Tuning a nanobody against a BrnT family toxin

The target was a bacterial protein of the BrnT family, the toxin half of a toxin-antitoxin pair.

Target sequence: MYDWDDAKREWTLETRGLDFADMDRFDWESALVANDGRADYGEVRFVAIGLLDGETCVVCYTHRGAGIRIISLRKASRKERNLYHGT

Starting nanobody: QVQLQESGGGLVQAGGSLRLSCAASERSSRIKAVGWFRQAPGREREFLAQIGLVLGATYYAESVKDRTTISRDNAKNTVYLEMNNLNADDTGIYFCAAGRSVIGIAAEYYDYWGQGTQVTVSS

The two are predicted to dock like this:
């Protein structure tokens, strides 16, 4: 189960061409996941590098109950793609 | 098939610490996460902590995060759970489990389970 802020979803779609709603097609089994050390909001956040429809993407998320809340979604940088494909 | 074996359980004094081990019988590229759960008598199985096996991402249940550490020794193919300041409510059977991704913390996301190890906290 995915959750998100509706305004952030719309902004991401308009500015990046990526839709949080497509995350049910994200390949979590092959994804690389680390704790997100940049966020300090009293909640634990994660960064995942993985494939969404063949595109290497980076999603920031947190756990909400048994599901997850999508915080941001973007295409991976060159360094991130190299890390993903090199491991 | 991957088999998981917990060890390190037993009788522990209140206020003490535990260190449990979860040894895997083999490495598998499909196993991406190990989690620890526990089950007290008459209660449902409770998630405690998870560690990702590729990059080491960790997540802890809120109720235990301040006194719990999950870690991995890659050379020994073993995951550890350490918990401090134990009390009677920590008594139960502790299970390790392995799953194919780090996204889920619910028991349904774990494909392989150990048999469990009893931890009993006494005063």

The site spanned a helical patch of the toxin (Trp28 to Ser30), a strand running from Leu32 to Asn35, further strand residues (Phe46, Tyr61, His63 and Ile68) and nearby loop residues (Met1, Val44, Gly65 and Ala66). Numbering is sequential along each chain, with no antibody scheme applied.

Each candidate carried one or two swaps in the nanobody and was compared with the working design, the best one up to that point. All structures and effects on binding described here came from a prediction model, and none was measured in a laboratory.

1. A57I made a much poorer predicted binder. Ala57 in CDR2 had rested against the target's Val33, Ala34 and Phe46, and with isoleucine the model could not place the nanobody reliably. Both side chains are hydrophobic, so the likely problem was too little room for a larger, branched one.

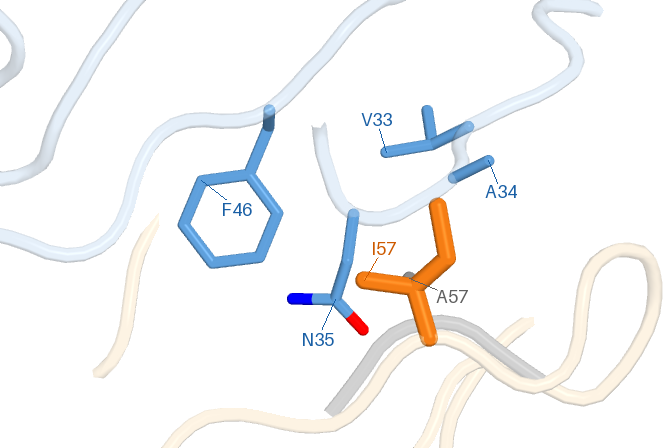
A57I laid onto the earlier pose near Val33, Ala34 and Phe46, with the old side chain gray, the new one orange and target residues blue. These views use one predicted model apiece and draw its polar contacts as dashes; the discussion ignores those that don't recur across predictions.

2. With R100N, predicted affinity fell sharply. Arg100 in CDR3 had lain against the target's Glu29 and formed a salt bridge with it. Asparagine is shorter and uncharged, and may have been unable to replace either interaction, though no dependable pose emerged to confirm this.

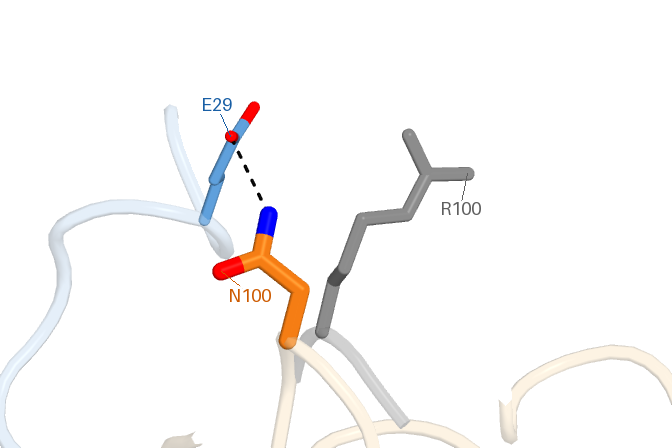
R100N beside the target's Glu29.

3. A57Y was expected to hurt badly. It put an aromatic ring where alanine's single methyl group had met the target's Val33, Ala34 and Phe46, and the complex could no longer be modelled with confidence. As with isoleucine, crowding was the likely cause.

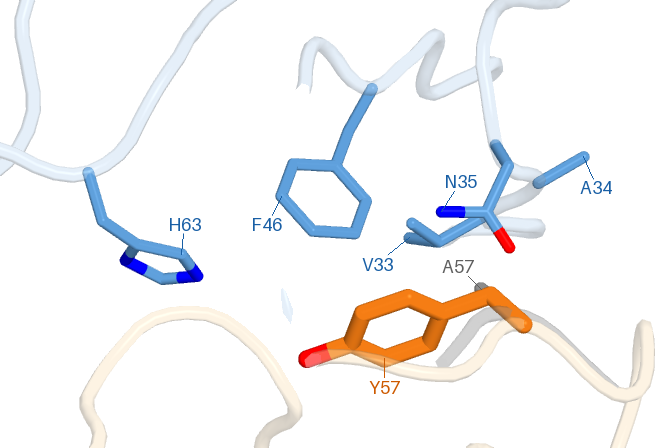
A57Y overlaid on the earlier pose, near the target's Val33, Ala34, Phe46 and His63.

4. L55Q+A57M was expected to be a far weaker binder. Leu55 in CDR2 had covered the target's Leu32, Val33 and Ala34, a nonpolar stretch that seems ill suited to glutamine, while methionine again enlarged position 57. The pose became uncertain, and either swap could have been responsible.

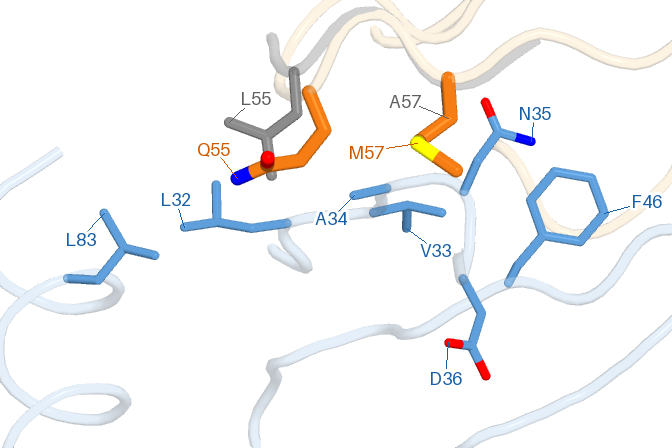
L55Q+A57M overlaid on the earlier pose, along the target's Leu32 to Asn35 and Phe46.

5. Predicted affinity rose sharply with V102F+D111Q, both in CDR3. Val102 had touched only the target's Val33, whereas phenylalanine also reached Phe46. Position 111 made no lasting contact before or after, so the larger hydrophobic surface at 102 was the likelier cause, although the swaps were not tested apart. CDR2 gave up its contacts from Leu55 to the target's Ala34 and from Ala57 to Phe46, plus a hydrogen bond from Thr58 to Asn35. This candidate became the working design.

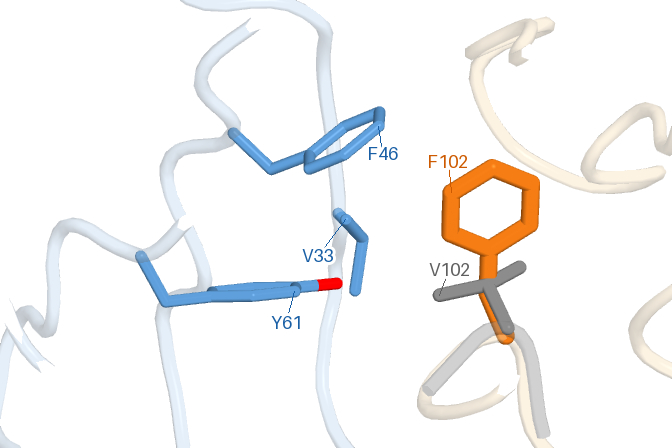
V102F with the target's Val33, Phe46 and Tyr61.

6. F102E+Y109F left predicted affinity about the same. Glutamate at 102 kept the target's Val33 but let go of Phe46, which the nanobody's Ala57 picked up again. CDR3 position 109 went from resting on the target's Met1 to grazing Ala66, and the nanobody's Ile103 lost touch with Ile68. The contacts did not explain the even result, though opposing effects may have cancelled. Neither swap was kept from this candidate.

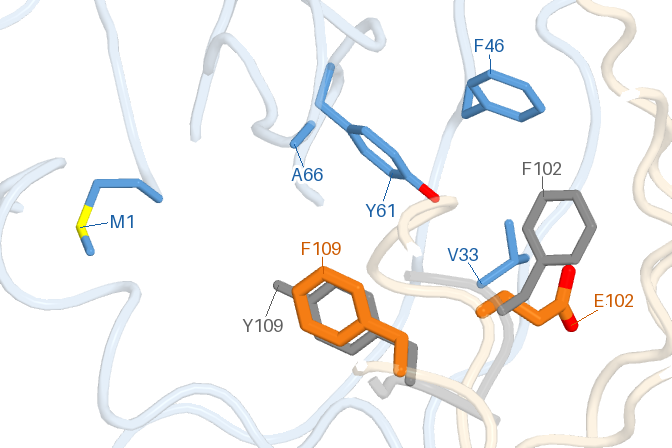
F102E+Y109F with the target's Met1, Val33, Phe46, Tyr61 and Ala66.

7. T58Y gave a better predicted binder. The backbone at this CDR2 position kept its hydrogen bond to the target's Asn35, and the tyrosine now also lay against that residue. Elsewhere, the nanobody's Gln50 gained a hydrogen bond to the target's His63. The broad ring probably helped by covering surface that threonine could not, and it joined the working design.

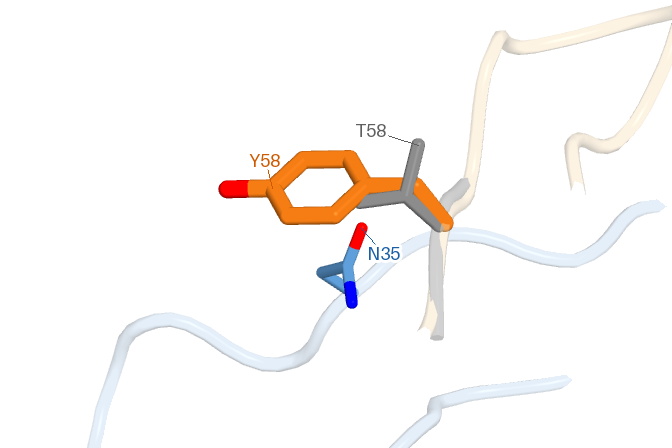
T58Y beside the target's Asn35.

8. K32A+A57S was expected to bind far more weakly. The nanobody's Lys32, in CDR1, had donated a hydrogen bond to the backbone of the target's Glu29, which alanine's side chain cannot do. Serine brought a hydroxyl to the nonpolar contact with the target's Val33 and Ala34. The model settled on no trustworthy pose, and the two effects could not be separated.

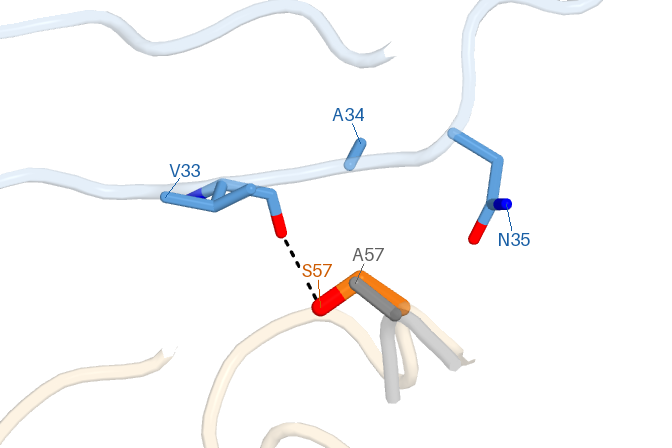
A57S near the target's Val33, Ala34 and Asn35.

9. For L55F+A57S, predicted affinity dropped steeply. Phe55 still touched the target's Leu32 but lost Val33. Ser57 stayed against the target's Ala34 and traded packing on Val33 for a hydrogen bond to its backbone, while the bond from the nanobody's Gln50 to His63 disappeared. The new polar contact apparently did not make up for the lost fit, though neither swap could be blamed alone.

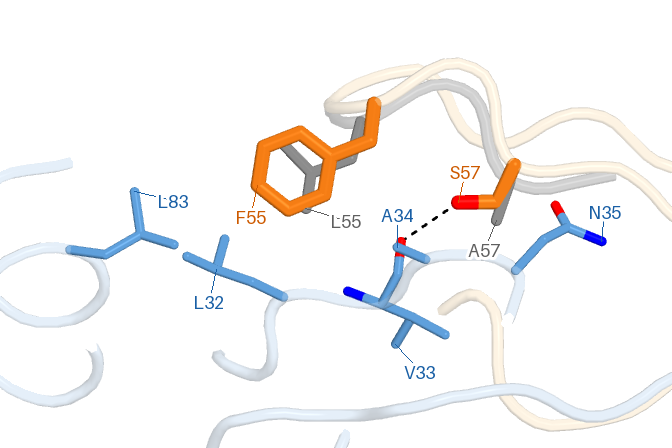
L55F+A57S along the target's Leu32, Val33, Ala34 and Asn35.

10. L55D produced a much poorer predicted binder. Leucine had packed against the target's Leu32 and Val33, and with aspartate no convincing complex formed. Burying a charge against hydrophobic side chains is costly, which plausibly explained the loss.

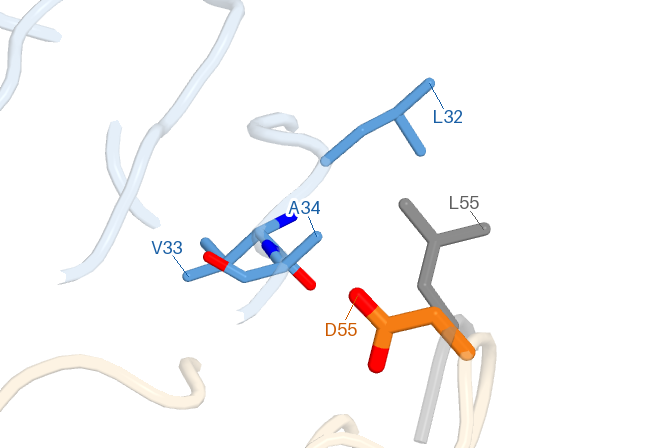
L55D overlaid on the earlier pose, beside the target's Leu32, Val33 and Ala34.

11. G104R was expected to hurt a great deal. Gly104 in CDR3 had only brushed the target's His63 and Ile68, and arginine found no stable partner. The nanobody's Ser101 lost contact with the target's Trp28 and Glu29, and Gln50 lost its bond to His63, although Leu55 gained Ala34 and Ile103 gained Tyr61. This reshuffling suggested that the loop relied on glycine's small size or flexibility.

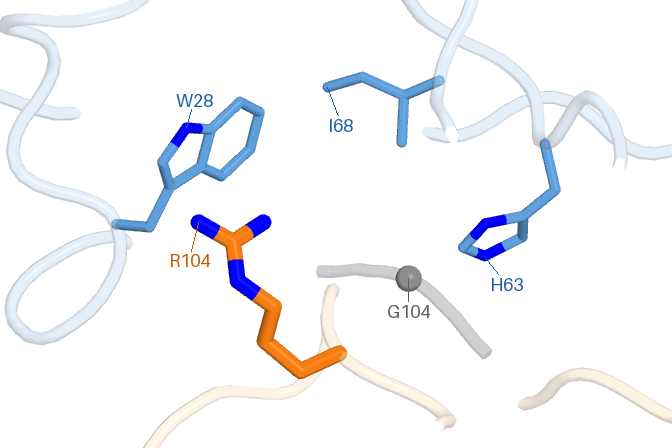
G104R with the target's Trp28, His63 and Ile68.

12. Y109F, this time alone, was expected to help. Both rings rested on the target's Met1, but the rest of CDR3 changed its contacts. Ser101 exchanged packing on the target's Glu29 for a hydrogen bond to its backbone, the backbone of Ile103 bonded to the target's His63, and Ala106 met the target's Ala66. Removing the hydroxyl may have let the loop sit closer. The working design took on this swap.

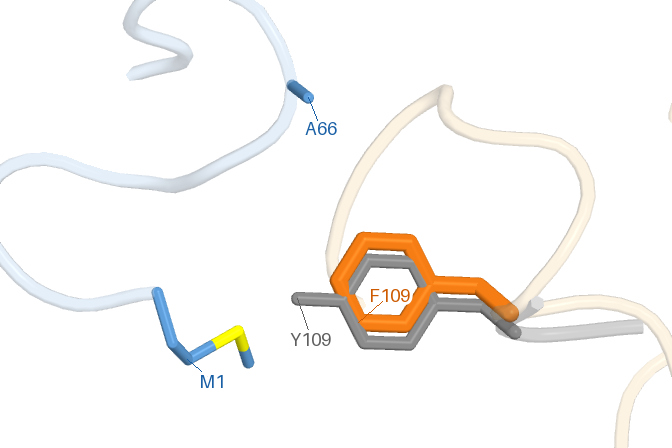
Y109F with the target's Met1 and Ala66.

13. I105S+F109M was a poorer predicted binder. Ile105 in CDR3 had packed against the target's His63, whereas serine only skimmed His63 and Gly65. Met109 kept the contact with the target's Met1, and the nanobody's Ser101 went back from hydrogen bonding with Glu29 to packing on it. Reduced cover over His63 was a plausible cause, but losing the ring at 109 may also have mattered.

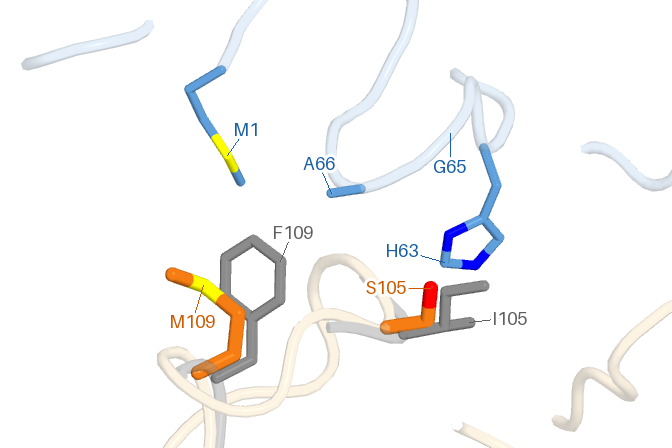
I105S+F109M with the target's Met1, His63, Gly65 and Ala66.

14. Predicted affinity fell a long way with S101M+F102R. Met101 touched the target's Trp28 and Glu29 but lacked serine's hydrogen bond. Arg102 retained phenylalanine's contacts with the target's Val33 and Phe46 and its backbone bond to Tyr61, and added hydrogen bonds to Tyr61 and His63. However, the nanobody's Gln50 and Ile103 both lost their bonds to His63, and Arg100 came off Glu29. The two long side chains may have gained their contacts at their neighbours' expense.

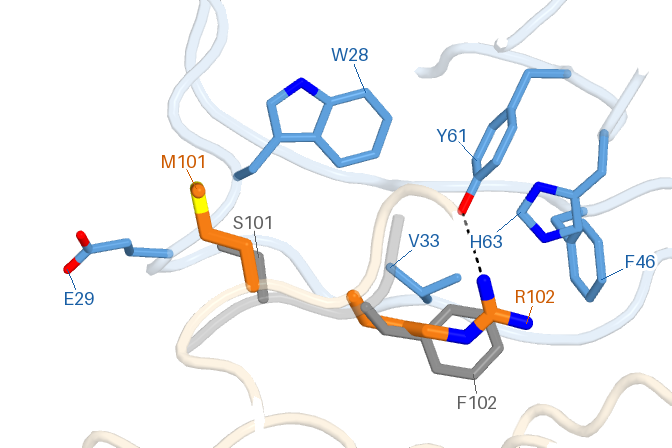
F102R+S101M among the target's Trp28, Glu29, Val33, Phe46, Tyr61 and His63.

15. S101A was expected to be a stronger binder. Alanine gave up the hydrogen bond to the backbone of the target's Glu29, but packed against both Glu29 and Trp28. A small nonpolar group probably suited this spot beside the tryptophan ring, with no hydroxyl to strip of water. The swap was carried into the working design.

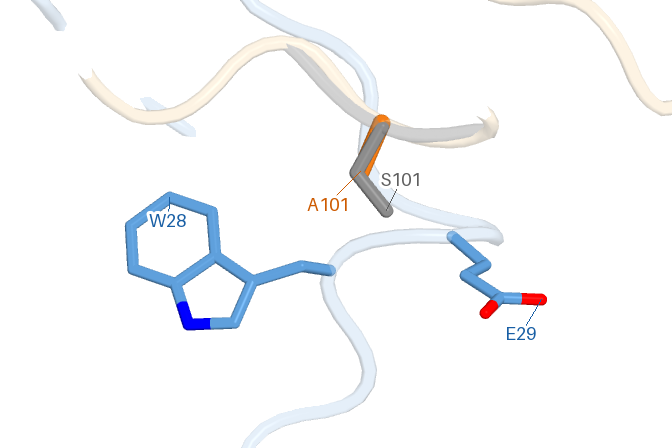
S101A beside the target's Trp28 and Glu29.

16. G104R+I105N made a far poorer predicted binder, with no reliable pose. Arginine again replaced the glycine near the target's His63 and Ile68, while polar asparagine replaced the isoleucine that had covered His63. Since G104R had already been very damaging alone, this said little about asparagine.

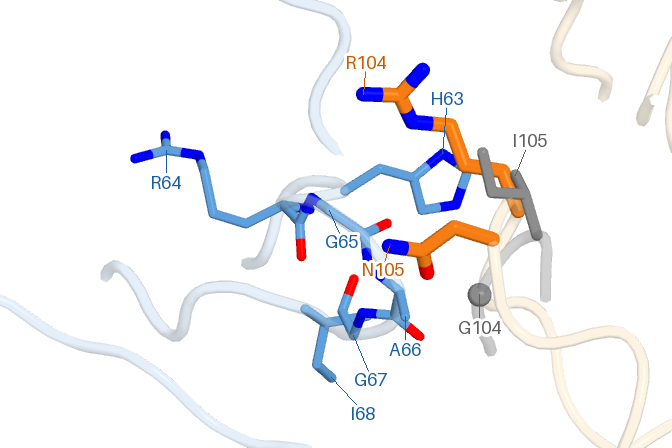
G104R+I105N overlaid on the earlier pose, beside the target's His63 to Ile68.

17. R100H made no real difference to predicted affinity. By this stage Arg100 lay against the target's Glu29 without a salt bridge, and histidine did likewise. The nanobody's Arg30 formed a salt bridge with Glu29, while Ala101 lost contact with it. Arginine thus appeared replaceable at 100 in this setting, perhaps because a ring could still pack there and another residue supplied the charge. The working design stayed as it was.

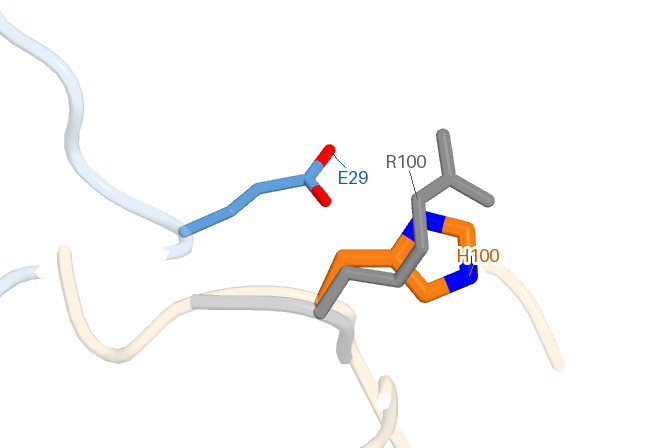
R100H beside the target's Glu29.

The best design overall was candidate 15, which carried T58Y+S101A+V102F+Y109F+D111Q. It was a far better predicted binder than the starting nanobody, and its interface was modelled with confidence.

Final nanobody: QVQLQESGGGLVQAGGSLRLSCAASERSSRIKAVGWFRQAPGREREFLAQIGLVLGAYYYAESVKDRTTISRDNAKNTVYLEMNNLNADDTGIYFCAAGRAFIGIAAEFYQYWGQGTQVTVSS

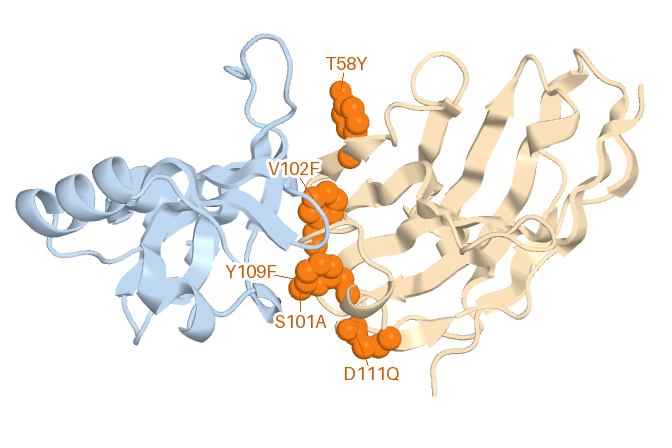
The whole final complex, with the target pale blue, the nanobody pale orange and side chains that differ from the start as orange spheres.

Against this target, the predictions favored a close, largely hydrophobic fit from CDR2 and CDR3. In CDR2, that meant leucine at 55 over the target's Leu32 and Val33, alanine at 57 against Val33 and Ala34, and tyrosine at 58 along Asn35. The nanobody's Tyr59, never varied, covered the target's Val44, Phe46 and His63.

In CDR3, they favored a small nonpolar residue at 101 beside the target's Trp28, glycine at 104, and phenylalanine at 109 on Met1. The best design also had Phe102 across the target's Val33 and Phe46 and Ile105 on His63, though both were tested only in paired swaps. The unvaried Ile103 met the target's Met1, Trp28 and Ile68. Around this core, the nanobody's Lys32 bonded to the backbone of Glu29, arginine or histidine at 100 lay against that same glutamate, and Gln50 and the Ile103 backbone bonded to His63.

The predictions argued against bulk at 57, aspartate at 55, asparagine at 100 and arginine at 104, and more tentatively against serine at 57 or 105 and long side chains at 101 and 102 together. They favored preserving the surrounding fit over adding hydrogen bonds that came at its expense.